Student: What surface of the target does this binder cover?

Tutor: A mostly helical patch of D-ribose pyranase from Pseudomonas putida, with a loop and some strand alongside. It mixes valines, a leucine and a tryptophan with polar and charged side chains. Every structure and binding effect here comes from computation rather than measurement.

Student: The target sequence is: MKKTALLNIALSRTIAGLGHGDILVIGDAGLPVPPGVELIDLALTPGIPDFASVLRAVLSEMQVERHVLAEEMQKVVPPGLVEIERLRGKLGKREWLSHEQFKVLSRSARAVVRTGECQPYSNIALIAGVTF

The starting minibinder, 83 residues long, is: MSLAEKAMDFVEKEVFKKDKKIQENWFKVWKNGPKKIFIYLFIDFVVNNYGEEIFKELDTEEKKKELLELFEKYFKELEKERQ

Co-folded model of the target and the binder:
């Protein structure tokens, strides 16, 4: 059995394959997945798994040098934003984009991880760093 | 007025008075999370969305604490009005 919090096979495989600068998106249940981008669909039912739980599990395995959030998240202030701030030390440099620009960025993602999160704008793009 | 009092005056007049949905959303953050996380997120929000220069001057933990005390007073009054 794996020793870390991350048990999911597809997500474990994807993270192990990330190169420097590769993008992994974690999104709410409603985030569009661009054509040609791999979907890792964890959504079971509304609310499960929540955004924060998936983010914590990913950050247990992924080295992150910077992250991107949608500007609209600051106005809605979903619970995921509070958890992002709790995890701030693991997320590197922060960049804000409009939600439309965020969706454009997601076209370049290695994968989109869909959660069961139903609070709007609960999305983050994680840019892989190196451990050295 | 102190820096914290100027900042809170701006928040009341230019942020919360002008958009009750924003006030409601930040009140939920205040009620449901650590106050230190609230103040970091809120300062970033005002700087990013309103560009008010006095919020950039809230650069020490002591200055942030002074503003937090004003938020506590403000939200306690808001709670009383809802009873």
């Amino acid at each position: 059995m794996k020793k870390t919090a991350l048990l999911n096979i597809a997500l474990s495989r994807t993270i192990a394959g990330l190169g420097h600068g590769d993008i992994l998106v974690i999104g709410d249940a409603g985030l569009p997945v661009p054509p040609g981008v791999e979907l890792i669909d964890l959504a079971l039912t509304p609310g499960i798994p929540d955004f924060a739980s998936v983010l914590r599990a990913v950050l247990s395995e992924m080295q992150v040098e910077r992250h991107v959030l949608a500007e609209e998240m600051q106005k809605v202030v979903p619970p995921g934003l509070v958890e992002i701030e709790r995890l701030r030390g693991k997320l590197g440099k922060r960049e804000w984009l409009s939600h439309e620009q965020f969706k454009v960025l997601s076209r370049s993602a290695r994968a989109v991880v869909r959660t069961g999160e139903c609070q709007p704008y609960s999305n983050i793009a994680l840019i892989a760093g190196v451990t050295f | 007025m102190s820096l914290a009092e100027k900042a809170m005056d701006f928040v009341e007049k230019e942020v919360f008075k002008k958009d009750k949905k924003i006030q409601e959303n930040w009140f939920k953050v205040w009620k449901n999370g650590p106050k230190k996380i609230f103040i970091y997120l809120f300062i970033d929000f005002v700087v990013n969305n309103y560009g008010e220069e006095i919020f950039k001057e809230l650069d020490t933990e002591e200055k942030k604490k002074e503003l937090l005390e004003l938020f506590e007073k403000y939200f306690k009054e808001l709670e009383k009005e809802r009873q």

The first replacement in the binder is L41N. Leu41, in helix 3, rests against the target's Leu81, Val82 and Glu85. What happens?

Tutor: The variant is far inferior by the score, so the start remains the running best. No reliable binding pose emerges, probably because a short polar amide cannot fill leucine's greasy site.

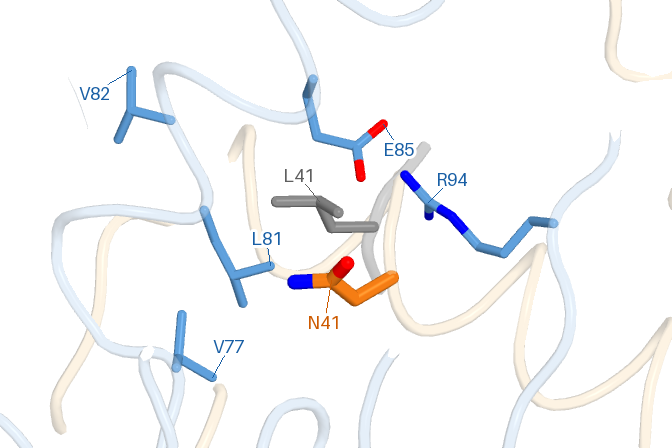
L41N, with the old side chain in gray, the new one in orange, and target residues including Leu81, Val82 and Glu85 in blue. These views use one predicted model apiece and draw its polar contacts as dashes; only those that persist from model to model count as bonds in the text.

Student: And N25L? Asn25, in binder helix 2, hydrogen-bonds to the backbone of target Lys75 and touches Val76.

Tutor: It is expected to be a much weaker binder. Its placement is uncertain, and leucine's side chain cannot supply that hydrogen bond, which may be why.

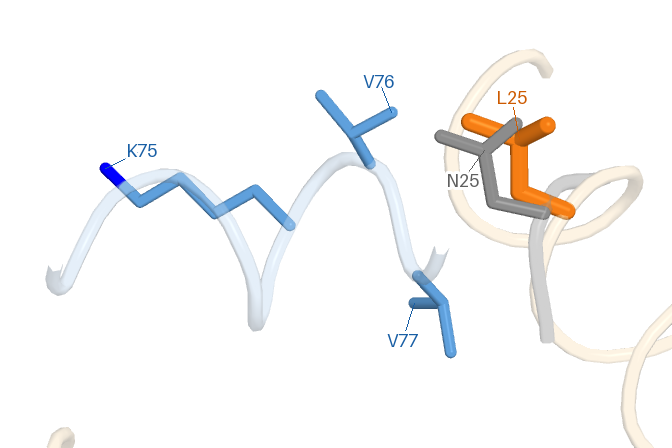
N25L, overlaid on the earlier pose beside target Lys75, Val76 and Val77.

Student: I37W changes a helix 3 isoleucine lying against target Val82, Glu85 and Arg86.

Tutor: By the score, that is far inferior. No convincing complex forms, perhaps because the indole is too bulky to lie against the target helix.

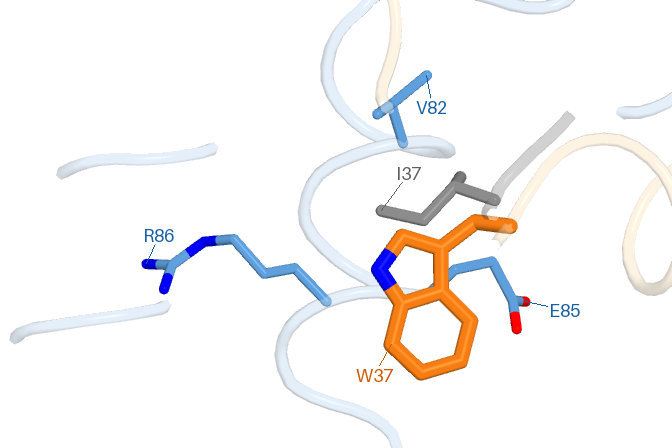
I37W near target Val82, Glu85 and Arg86.

Student: What about G33E/K36E? Neither Gly33, in a binder loop, nor Lys36, in helix 3, has a steady target contact.

Tutor: This variant is superior by the score and becomes the running best. Glu33 meets target Val82 and forms a salt bridge with Arg86, while binder Ile37 loses its Val82 contact. Glu36 has no steady partner. The salt bridge is a plausible cause, but neither replacement is tried alone.

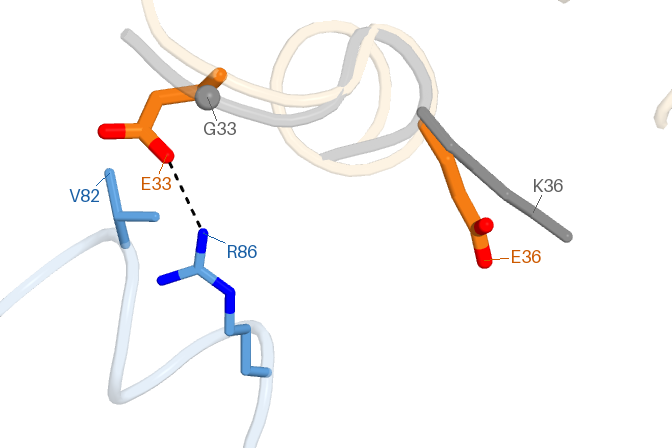
G33E/K36E with target Val82 and Arg86.

Student: Next is D44Q. Asp44, in helix 3, forms salt bridges with target Arg88 and Arg94, has a backbone hydrogen bond with Gln74, and sits near the like-charged Glu85.

Tutor: The variant is expected to be a weaker binder. Gln44 only grazes target Gln74, Glu85, Arg94 and Trp96. Losing the salt bridges seems to outweigh both the relief from repulsion and a new contact between binder Phe45 and target Lys75.

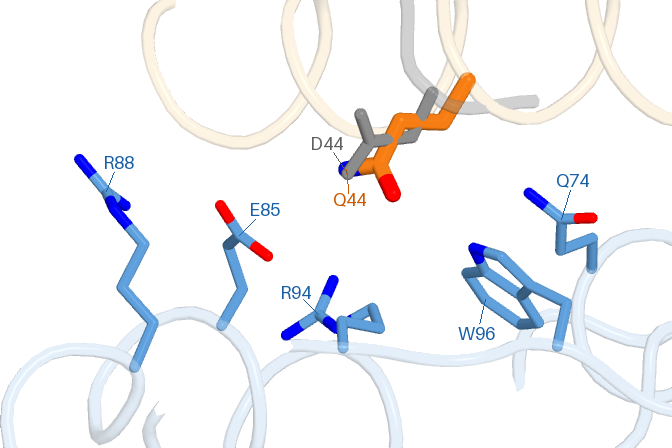
D44Q among target Gln74, Glu85, Arg88, Arg94 and Trp96.

Student: L41F puts a ring where leucine meets target Leu81, Val82 and Glu85. How does it fare?

Tutor: It is far inferior to the running best by the score, and finds no dependable pose. Hydrophobicity alone seems insufficient here; size and shape probably matter too.

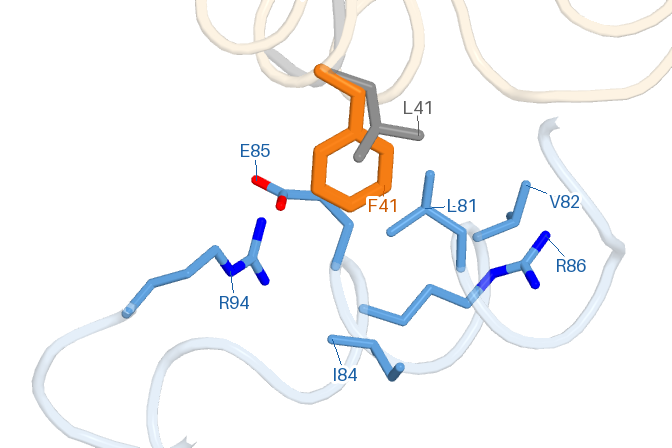
L41F, overlaid on the earlier pose near target Leu81, Val82 and Glu85.

Student: And F45S? Phe45, in helix 3, leans on target Gln74.

Tutor: A much weaker binder is expected. The complex is poorly defined, plausibly because serine lacks the broad surface that covered the glutamine.

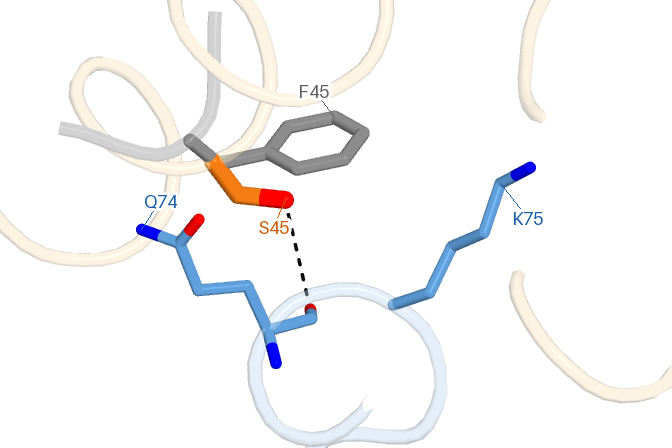
F45S beside target Gln74 and Lys75.

Student: L41Y returns to the leucine facing target Leu81, Val82 and Glu85.

Tutor: That variant is far inferior by the score, with no trustworthy placement. Like phenylalanine, tyrosine may be too large and flat for the site.

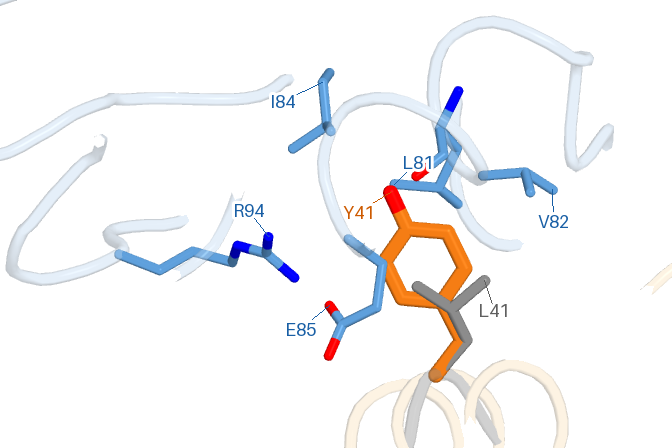
L41Y, superimposed on the earlier pose by target Leu81, Val82 and Glu85.

Student: What does W26T do? Trp26, in helix 2, hydrogen-bonds to the backbone of target Gln74 and presses against Val77 in the target's loop.

Tutor: It is expected to make a much weaker binder. No clear pose appears; threonine is probably too short for either contact.

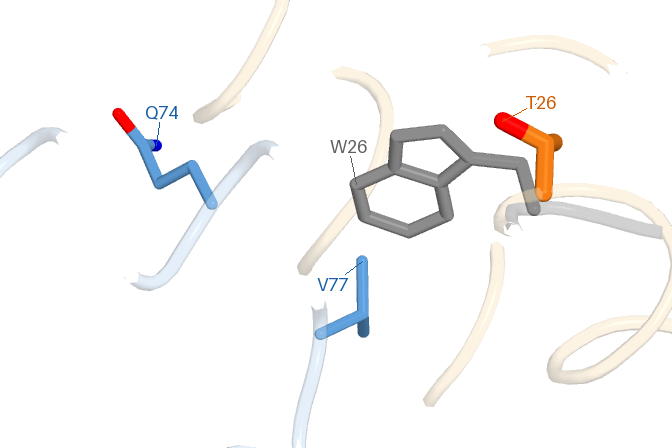
W26T, overlaid on the earlier pose with target Gln74 and Val77.

Student: Then comes V29L/L41H/N48L. Val29, in helix 2, touches target Val77, and Leu41 meets target Leu81, Val82 and Glu85. Asn48, in helix 3, hydrogen-bonds to target Gln74 and touches Trp96.

Tutor: The combination is far inferior by the score and cannot be placed with confidence. Earlier variants make the loss of Leu41 a suspect, but the three effects cannot be separated.

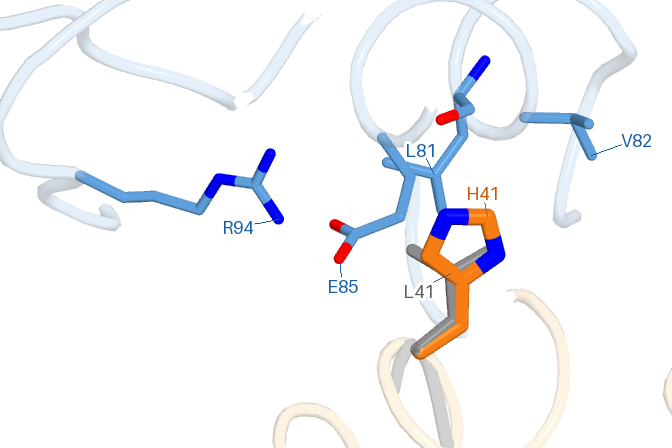
L41H from this variant, overlaid on the earlier pose near target Leu81, Val82 and Glu85.

Student: N25Y/L41F changes that same leucine and the asparagine bonded to the backbone of target Lys75.

Tutor: This is expected to be a much weaker binder, and it has no settled pose. L41F alone already does that, so we learn little about the tyrosine.

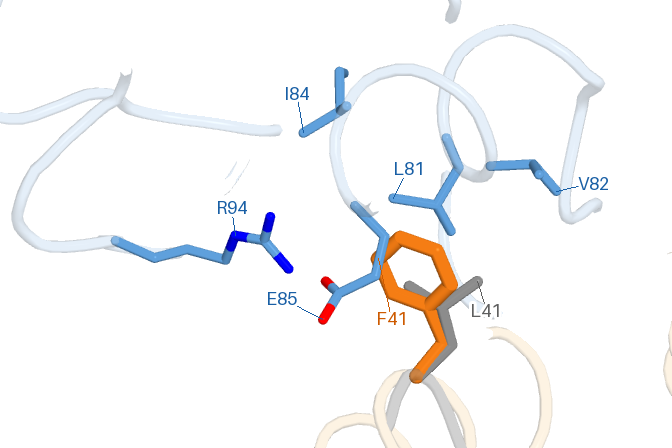
L41F from this pair, superimposed on the earlier pose beside target Leu81, Val82 and Glu85.

Student: How about F45D, replacing the ring on target Gln74 with an acid?

Tutor: By the score it is far inferior. Its binding geometry is unresolved. As with serine, a small polar group seems unable to substitute for the ring's packing.

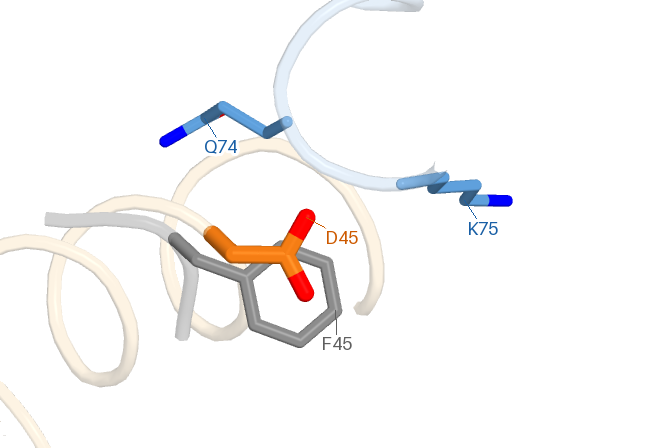
F45D near target Gln74 and Lys75.

Student: N25D swaps the amide bonded to target Lys75's backbone for a carboxylate.

Tutor: We should expect a much weaker binder, again without a reliable pose. Aspartate keeps the shape but cannot donate a hydrogen bond from its side chain. Together with N25L, this suggests that the donor matters.

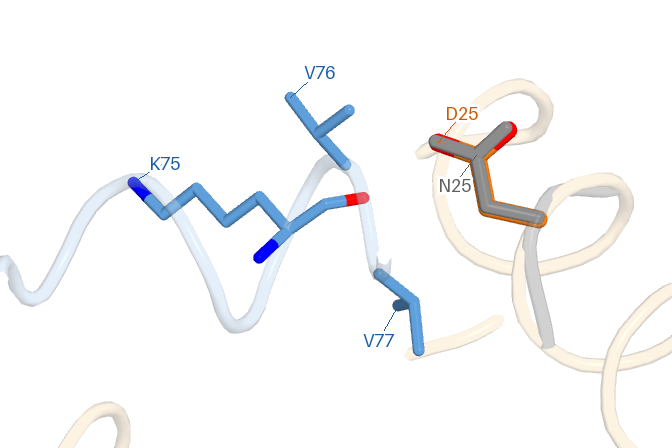
N25D, overlaid on the earlier pose with target Lys75, Val76 and Val77.

Student: And W26H, where tryptophan contacts target Val77 and the Gln74 backbone?

Tutor: It is inferior by the score, though less severely than W26T. His26 keeps the Val77 contact but loses the hydrogen bond. Binder Asn25 gains a bond to the backbone of target Val76 and a contact with Val77. A smaller ring apparently does only part of tryptophan's job.

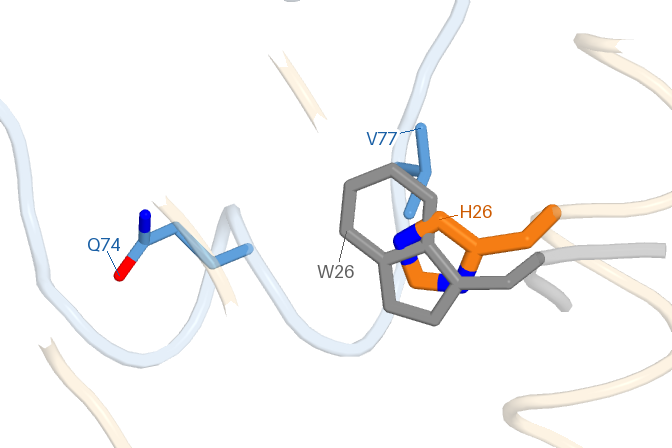
W26H beside target Gln74 and Val77.

Student: D44E lengthens the acid that pairs with target Arg88 and Arg94.

Tutor: The variant is expected to be a stronger binder, and D44E joins G33E/K36E in the running best. Glu44 keeps the salt bridge to target Arg94, stays near Glu85, and both hydrogen-bonds to and rests against Trp96. Its links to target Arg88 and Gln74 go, as does binder Asn48's contact with Trp96. Since the equally long glutamine is inferior by the score, charge combined with reach probably explains the gain.

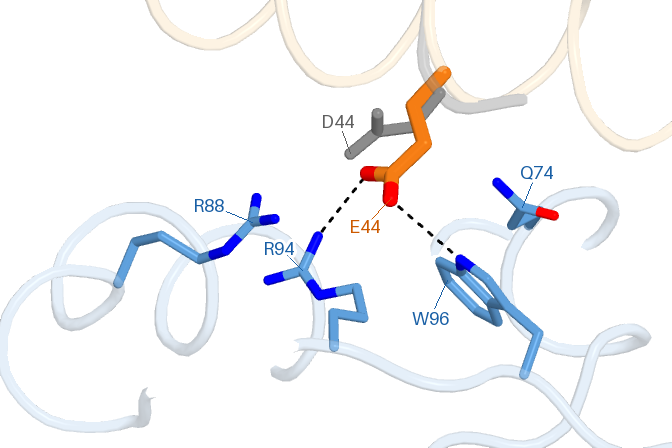
D44E among target Gln74, Arg88, Arg94 and Trp96.

Student: What of N49Q? Asn49, in helix 3, hydrogen-bonds to target Gln74.

Tutor: It is superior by the score and is carried forward. Gln49 keeps that bond and adds one to the backbone of target Glu71, likely thanks to its extra length. Binder Asn48 also settles against target Gln74 and Trp96.

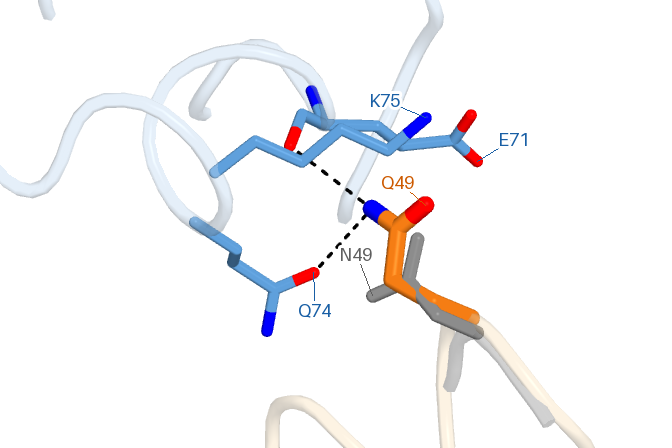
N49Q with target Glu71, Gln74 and Lys75.

Student: And A7F/V15I/Y40N? Ala7 and Val15, in helix 1, have no steady target contact, and Tyr40, in helix 3, just brushes target Glu85.

Tutor: This is expected to be a stronger binder and becomes the running best. Phe7 and Ile15 still lack steady target contacts, and Asn40 hardly reaches Glu85. Binder Asn25 gains a hydrogen bond to the backbone of target Val76, while binder Val29 and Asn48 lose their packing against target Val77 and Gln74, respectively. These contacts don't clearly explain the gain, and no single replacement can take credit.

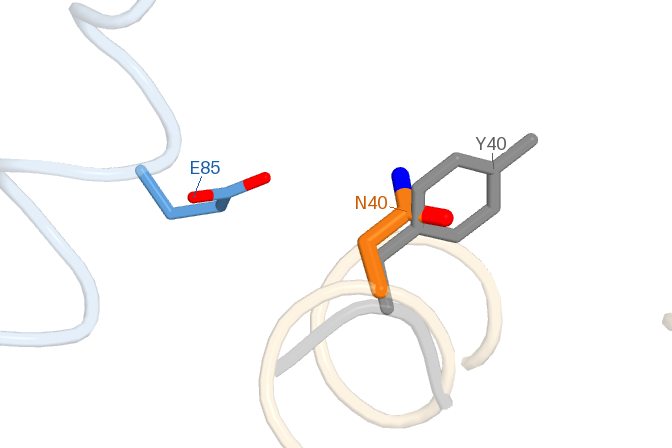
Y40N from this variant, beside target Glu85.

Student: Which design is best overall?

Tutor: That one, carrying A7F/V15I/G33E/K36E/Y40N/D44E/N49Q. It is far superior to the start by the score, with a confidently predicted interface. Its sequence is: MSLAEKFMDFVEKEIFKKDKKIQENWFKVWKNEPKEIFINLFIEFVVNQYGEEIFKELDTEEKKKELLELFEKYFKELEKERQ

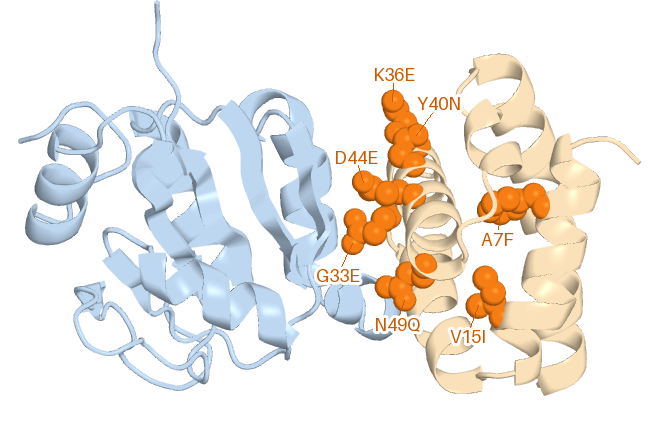
The whole final complex, with the target pale blue, the binder pale orange, and side chains that differ from the start as orange spheres.

Student: So what does this target want from a binder?

Tutor: The predictions favor closely fitted packing: binder Ile37 and Leu41 along the target helix bearing Leu81, Glu85 and Arg86, binder Trp26 on target Val77, and binder Phe45 on target Gln74. They also favor hydrogen bonds to the target's backbone from binder Asn25, Trp26 and Gln49, and acids facing its arginines: binder Glu44 at target Arg94 and, less certainly, binder Glu33 at target Arg86. They disfavor aromatic or polar side chains at binder position 41, tryptophan's bulk at 37, smaller residues at 26 or 45, losing the amide at 25, and removing the charge at 44.